# Mutational analysis of an antibody Fv against a Mesonia Lacal_2735 family protein

The target is a Lacal_2735 family protein from Mesonia, or possibly one domain of it. The site addressed by the antibody Fv is largely helical and mixes exposed hydrophobic side chains with charged, mostly basic ones.

Target sequence: MYLNIKVMQSWKNNKDKIDSLRKKYTKLMKRAYEVAPKNKSKSDDLNHQARLILQELKRTELNFLH

Starting Fv: VH: EVQLVESGGGLVQPGRSLRLSCTASGFTFSSYWMDWVRQAPGKGLEWVAEITDKPYFHHTEYAESVKGRFTISRDDSKSIVYLQMNSLRTEDTALYYCTRKPGLGGSPGTSTGMDVWGKGTTVTVSS VL: DIQMTQSPSSVSASVGDRVTITCRASQSIGSILNWYQQKPGKAPKLLIYKASNLQSGVPSRFSGSGSGTDFTLTISSLQPEDFASYFCQQIITLPITFGGGTKVEME

This is the structural model for those sequences.
């Protein structure tokens, strides 16, 4: 009973982290696209941030969900 | 039957370009990340490039040895992944494989490896 | 970059032998290691994913173990169709990297 509760809480925390990272990635990518014709330097910075988020997403999913 | 079929290889001089194609069938292509992996004659495997699925905006990544020269792209409506290879060098000579990998967010217990490969298409860069 | 070092580079074995192949990562990759089989003139075939999970359709004589930096592929009783090269792979960090391979050949 206690072990099941700890496992379920850890599972929920990892899913919430993944969901939060996905939302952040999507927001960064949309903003990078919208800004690209007006400010290439800002768009490049946003794409770099998105790349780091995607790498963290991949690590989190591979380690916890698979 | 799940298949990947590469085409577009050939013999070219250094500095020239080639475009490889990989046609997918028998699976939901748009749900997979797609990779190119190459193997020089008698050598090991070298990852070349990767393109994600649409929820991740078809984000692309490249091996440092090809960055700036090669471009991976995909057409989900045709189930094709491409590799545009510009400024080819003799060290790019290899058998080029197309392979798939499951996208993120799959079911628990889903394979995380490159579970389907094509037969490859040969690129030879020589004077 | 994460370097993947396999050993031995080759092994001579007979049908029925137990064969063990090792793979070492230059830094921890958790359990995110794949094993592939490649026969001459053929594409690689996925055998094991996440260090110890057998891919569908792969015979149970294949098994994998390890975590962190040290990993092992074992063939419990070598069969004629198992003479091939074997490669490990990590996918946790870009660039994706493969081991140099281990050739299992008939004695």

All structures and mutational effects described here are computational predictions rather than measurements. Residues are numbered sequentially along each chain, not by an antibody scheme.

In the starting model, heavy-chain CDR-H2 lies against target Y25, M29 and L54, while CDR-H3 covers target L57, K58 and E61. Side chains from both antibody chains surround target L62.

## Light-chain I92A

Against the starting design, light-chain I92A likely loses on binding. This CDR-L3 isoleucine rests on target R59 and L62, whereas alanine only grazes R59. Reduced hydrophobic cover may be the cost in this background, even though heavy-chain W33 gains contact with target L54.

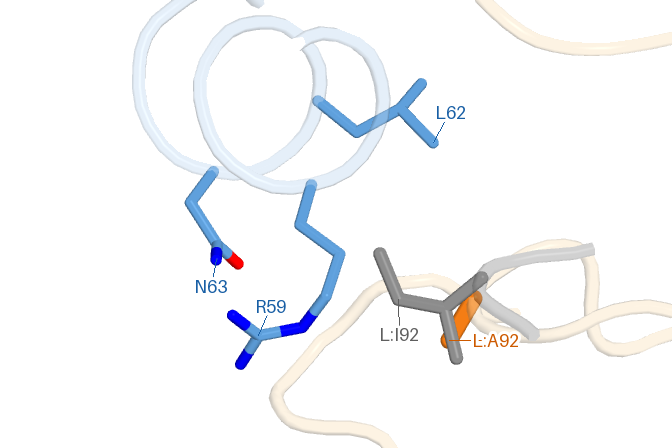
Light-chain I92A beside target R59, L62 and N63, with the old side chain gray, the new one orange and target residues blue. Throughout, dashed lines are the polar contacts of just the one model drawn; the text follows the consensus of the predictions, so the two can differ.

## Heavy-chain Y56R with light-chain I32L and I92L

The variant combining heavy-chain Y56R with light-chain I32L and I92L is predicted to reduce affinity. Originally, the CDR-H2 tyrosine hydrogen-bonds to target R22 and lies against Y25, L54 and L57, and both isoleucines contact target L62. The mutated residues cannot be placed reliably, so their contacts offer no explanation.

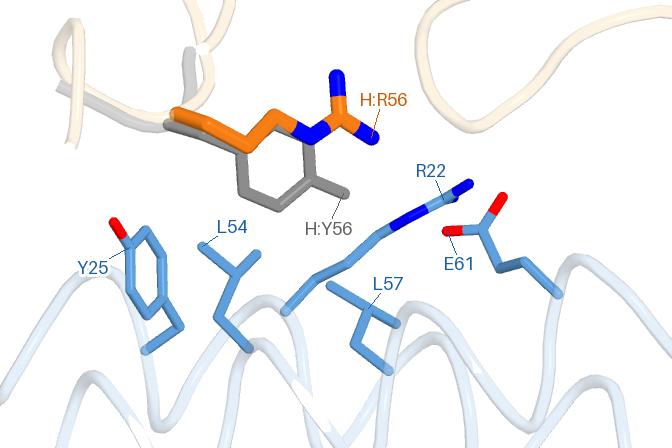
Heavy-chain Y56R with target R22, Y25, L54, L57 and E61.

## Heavy-chain T112V

Predicted binding strength for heavy-chain T112V seems higher than for the starting design. Threonine and valine both contact target L62 from CDR-H3. Exchanging a hydroxyl for a methyl group preserves the branched shape and plausibly suits the nonpolar leucine better. This variant becomes the current lead.

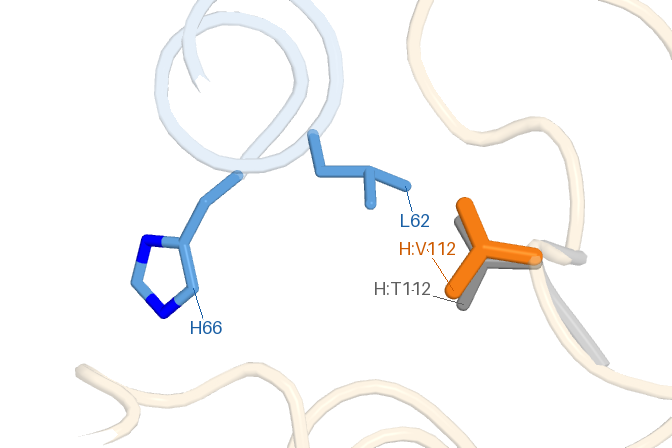
Heavy-chain T112V with target L62 and H66.

## Heavy-chain S107F and G109A with light-chain G30E

Heavy-chain S107F and G109A with light-chain G30E are expected to lose to the current lead on binding. The new CDR-H3 side chains only brush target L65. The CDR-L1 glutamate forms a salt bridge with target R59 and a hydrogen bond to N63, but light-chain I92 loses its packing against target L62. The polar gains may not repay their desolvation, although the mutations cannot be judged separately.

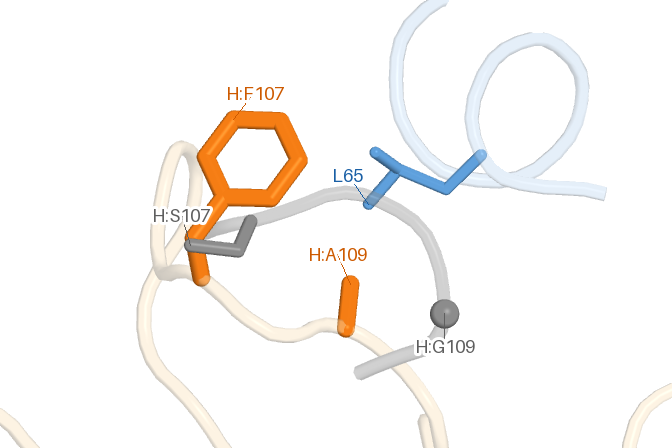
Heavy-chain S107F and G109A near target L65.

## Light-chain I91Q

In the modelled complex, light-chain I91Q is an affinity-reducing change. The CDR-L3 isoleucine sits against target L62, while glutamine makes only marginal contact with K58 and L62. A polar amide appears to be a poor substitute beside this leucine.

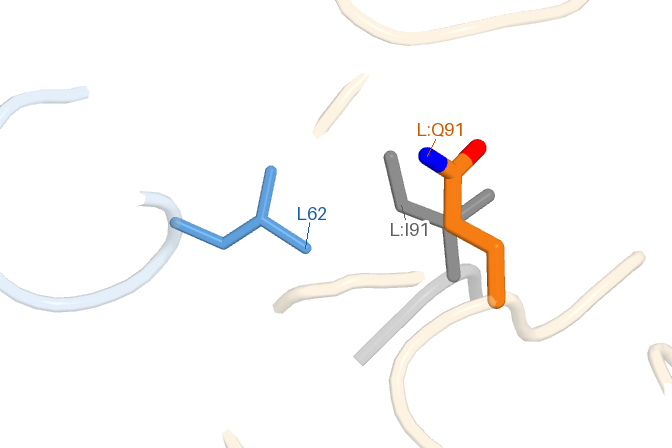
Light-chain I91Q beside target L62.

## Heavy-chain G106F with light-chain L94F and P95T

Computed binding strength seems higher with heavy-chain G106F and light-chain L94F and P95T than for the current lead. Light-chain L94 scarcely reaches target K58, whereas its replacement lies across R51, L54 and Q55. The backbones of light-chain I91 and T93 also gain hydrogen bonds to target K58, although heavy-chain K101 now brings a like charge near it.

Heavy-chain position 106 trades a glancing contact with target E61 for one with H66, and light-chain position 95 has no stable contact before or after. Removing the proline may let CDR-L3 settle differently, but this variant isolates no single cause. All three mutations enter the current lead.

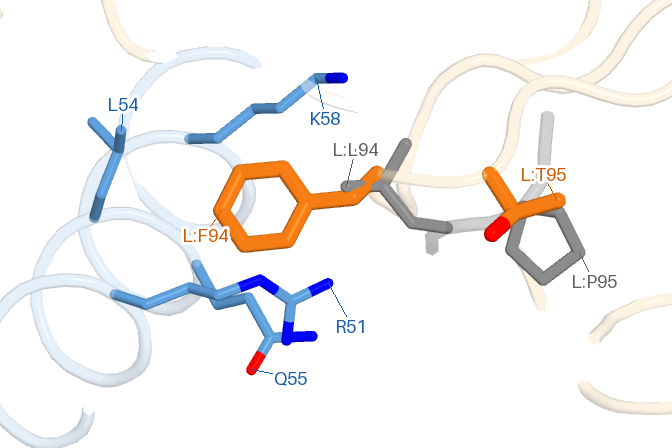
Light-chain L94F and P95T with target R51, L54, Q55 and K58.

## Light-chain F94L

Against the current lead, the reversion light-chain F94L likely wins on predicted binding. Leucine keeps the contacts with target R51, L54 and Q55, adds K58, and makes a backbone hydrogen bond to Q55. The preceding gain therefore seems to arise from heavy-chain G106F, light-chain P95T or both, perhaps by repositioning this loop. The reversion is carried forward.

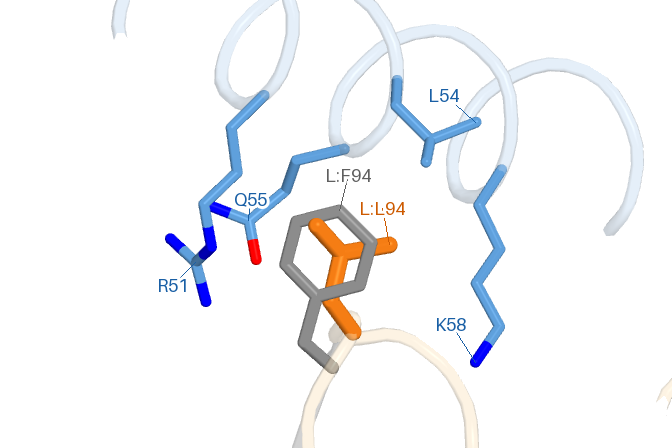
Light-chain F94L against target R51, L54, Q55 and K58.

## Heavy-chain F57M and L104Q with light-chain T95D

Combining heavy-chain F57M and L104Q with light-chain T95D is predicted to reduce affinity sharply. The phenylalanine spans target Y25, T26, M29 and Y33, but methionine retains only M29. Glutamine keeps target E61 while giving up L57 and K58, and aspartate loses a faint contact with target R51. Heavy-chain G105 also loses its backbone hydrogen bond to target E61. New polar contacts, including a salt bridge from heavy-chain E50 to target K58, apparently cannot replace the lost packing.

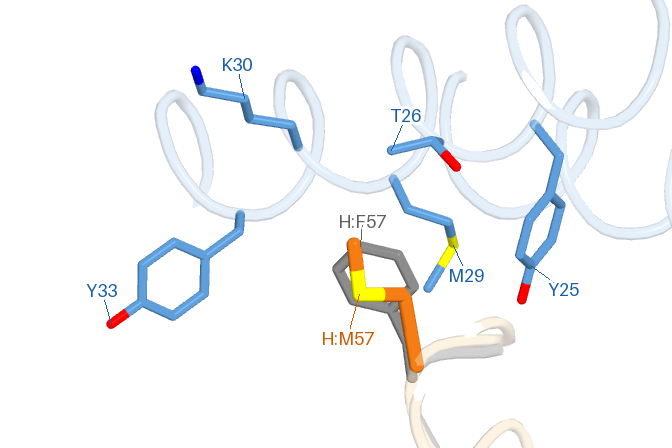
Heavy-chain F57M with target Y25, T26, M29, K30 and Y33.

## Heavy-chain L104T, F106Y and V112Y

Modelled binding for heavy-chain L104T, F106Y and V112Y seems weaker than for the current lead. Threonine hydrogen-bonds to target E61 but no longer reaches L57 or K58, and the heavy-chain G105 hydrogen bond again disappears. Heavy-chain Y106 makes no lasting contact, while heavy-chain Y112 keeps target L62 but loses H66. Both polar replacements of heavy-chain L104 thus accompany losses, though neither is tested alone.

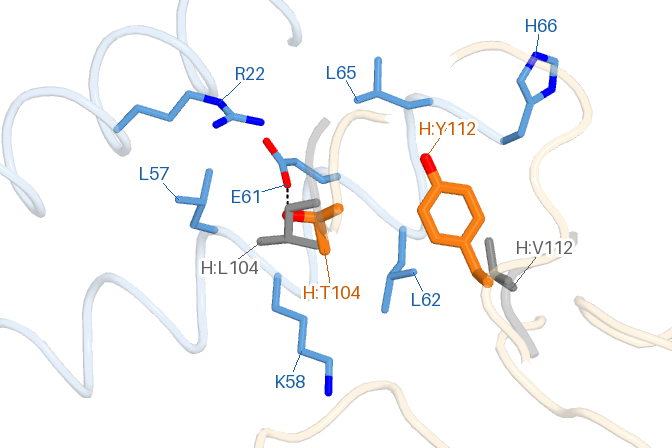
Heavy-chain L104T and V112Y with target residues including L57, K58, E61, L62 and H66.

## Heavy-chain G105N

Heavy-chain G105N likely ties with the current lead on predicted binding and is not retained. The backbone hydrogen bond to target E61 gives way to a slight contact with target R22. That bond seems dispensable, which points toward lost packing as the likelier problem in the two preceding variants.

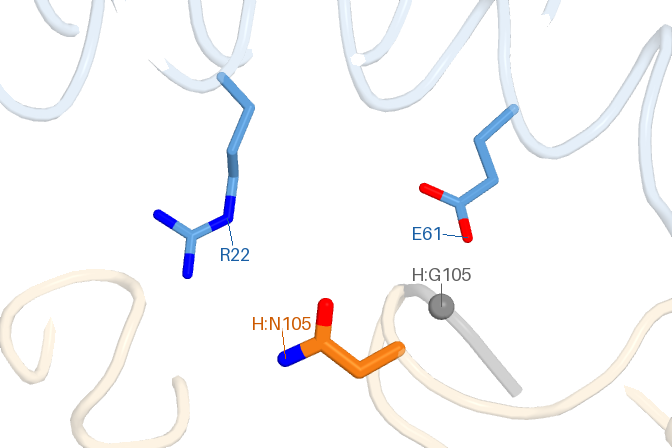
Heavy-chain G105N with target R22 and E61.

## Heavy-chain Y56R

On its own, heavy-chain Y56R is computed to be affinity-neutral. Arginine preserves the packing and backbone hydrogen bond with target Y25, but loses L54 and replaces the hydrogen bond to R22 with a nearby like charge. The contacts do not readily explain this tolerance. The current lead keeps tyrosine.

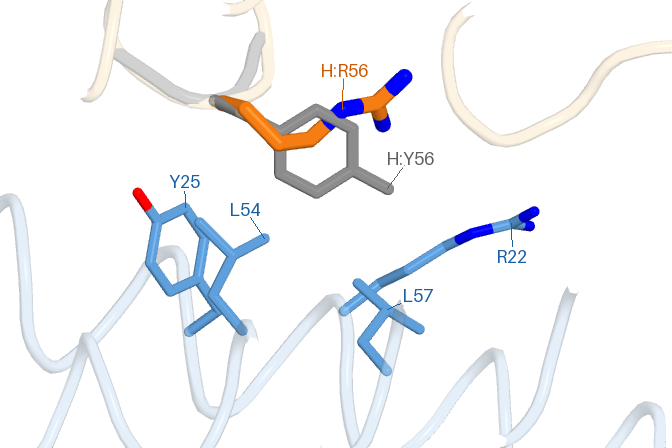
Heavy-chain Y56R beside target R22, Y25, L54 and L57.

## Heavy-chain H59E and F106Q with light-chain L94R

Predicted binding strength with heavy-chain H59E and F106Q and light-chain L94R is far lower than for the current lead. Glutamate preserves histidine's contacts with target R51 and L54, adding a salt bridge to R51 and a hydrogen bond to Y25, while glutamine stays peripheral. The arginine, however, places positive charge beside target R51 and loses leucine's packing on R51 and K58 and its backbone bond to Q55. Heavy-chain F57 also loses target T26 and Y33. Repulsion and poorer packing plausibly outweigh the polar gains.

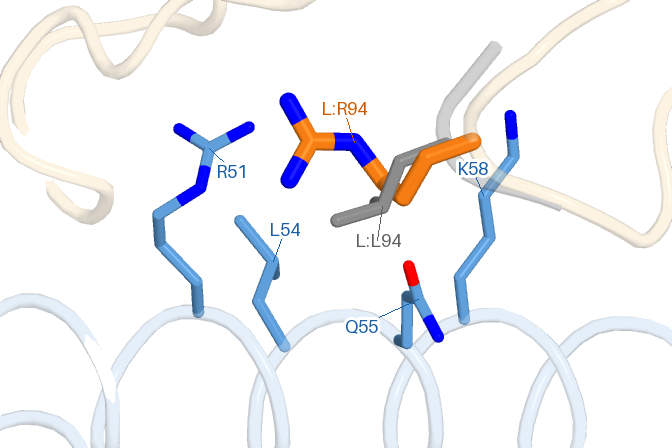
Light-chain L94R with target R51, L54, Q55 and K58.

## Light-chain K50T

Light-chain K50T is expected to tie with the current lead on binding and is not adopted. The CDR-L2 lysine hydrogen-bonds to the backbone of target L62 and H66 and leans on H66, which threonine hardly reaches. Contacts at the target's terminus may contribute little, or new packing between heavy-chain Y56 and target L57 may compensate.

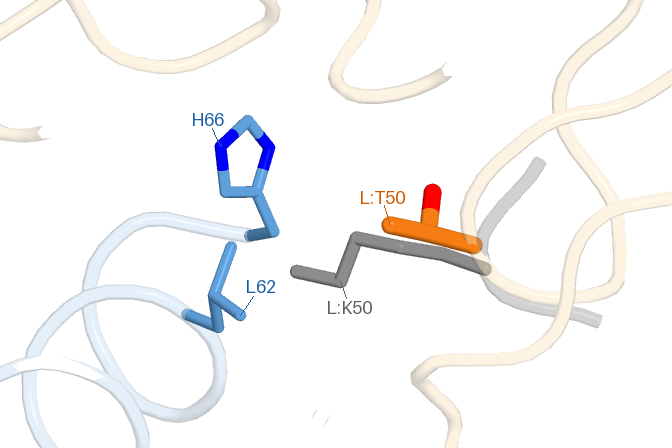
Light-chain K50T near target L62 and H66.

## Heavy-chain P55A and Y56W with light-chain L94D

Heavy-chain P55A and Y56W with light-chain L94D are strongly affinity-reducing in the model. Alanine, like proline, only skims target Y25. Tryptophan keeps tyrosine's packing and adds target L57, but loses the hydrogen bond to R22. Aspartate contacts only target Q55, abandoning R51, L54 and K58. Losing this leucine's nonpolar surface is a plausible cause, since variants with either charge here fare badly, but both carry other mutations.

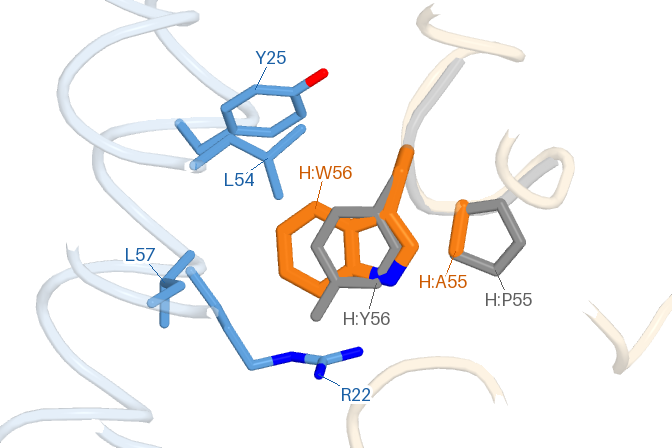
Heavy-chain Y56W and P55A with target R22, Y25, L54 and L57.

## Light-chain I92A in the current lead

Computed binding strength for light-chain I92A seems level with the current lead. Alanine again loses target L62, but now packs against R59. The backbone of light-chain S28 also hydrogen-bonds to target R59, and heavy-chain E61 regains packing with target R51. These contacts may offset a truncation that is costly in the starting design. Isoleucine is retained.

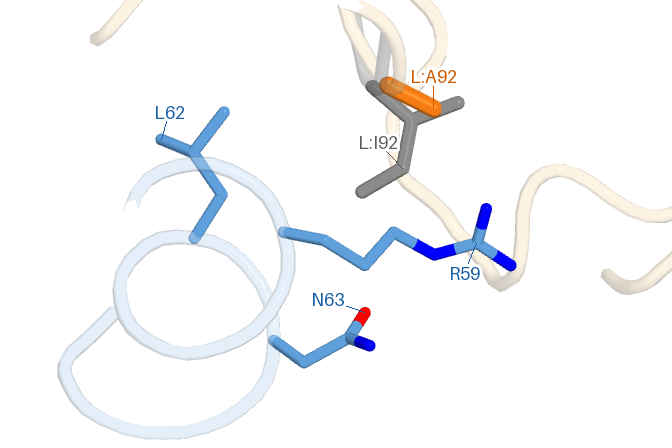
Light-chain I92A with target R59, L62 and N63.

## The resulting design and the target's preferences

The best design carries heavy-chain G106F and T112V and light-chain P95T. It is predicted to bind far better than the starting Fv, with a confidently modelled interface.

Final Fv: VH: EVQLVESGGGLVQPGRSLRLSCTASGFTFSSYWMDWVRQAPGKGLEWVAEITDKPYFHHTEYAESVKGRFTISRDDSKSIVYLQMNSLRTEDTALYYCTRKPGLGFSPGTSVGMDVWGKGTTVTVSS VL: DIQMTQSPSSVSASVGDRVTITCRASQSIGSILNWYQQKPGKAPKLLIYKASNLQSGVPSRFSGSGSGTDFTLTISSLQPEDFASYFCQQIITLTITFGGGTKVEME

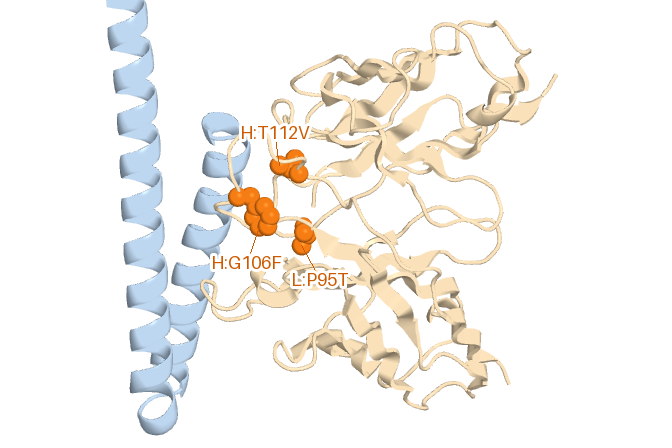
The final complex, with the target pale blue, the binder pale orange and side chains that differ from the start as orange spheres.

The predictions favor hydrophobic packing on this charged helical surface. The clearest evidence concerns target L62, where heavy-chain V112 outperforms threonine and light-chain I91 outperforms glutamine. Across target R51, L54, Q55 and K58, leucine is preferred to phenylalanine at light-chain position 94, in a background containing heavy-chain F106 and light-chain T95. Combined variants suggest, less directly, keeping an aromatic at heavy-chain position 57 for the target Y25–Y33 patch and leucine at heavy-chain position 104 for target L57 and K58.

Heavy-chain positions 56 and 105 and light-chain position 50 each tolerate the single substitution tested, while tolerance at light-chain position 92 depends on background. The predictions disfavor variants that put charge at light-chain position 94 or trade central nonpolar contacts for additional salt bridges and hydrogen bonds.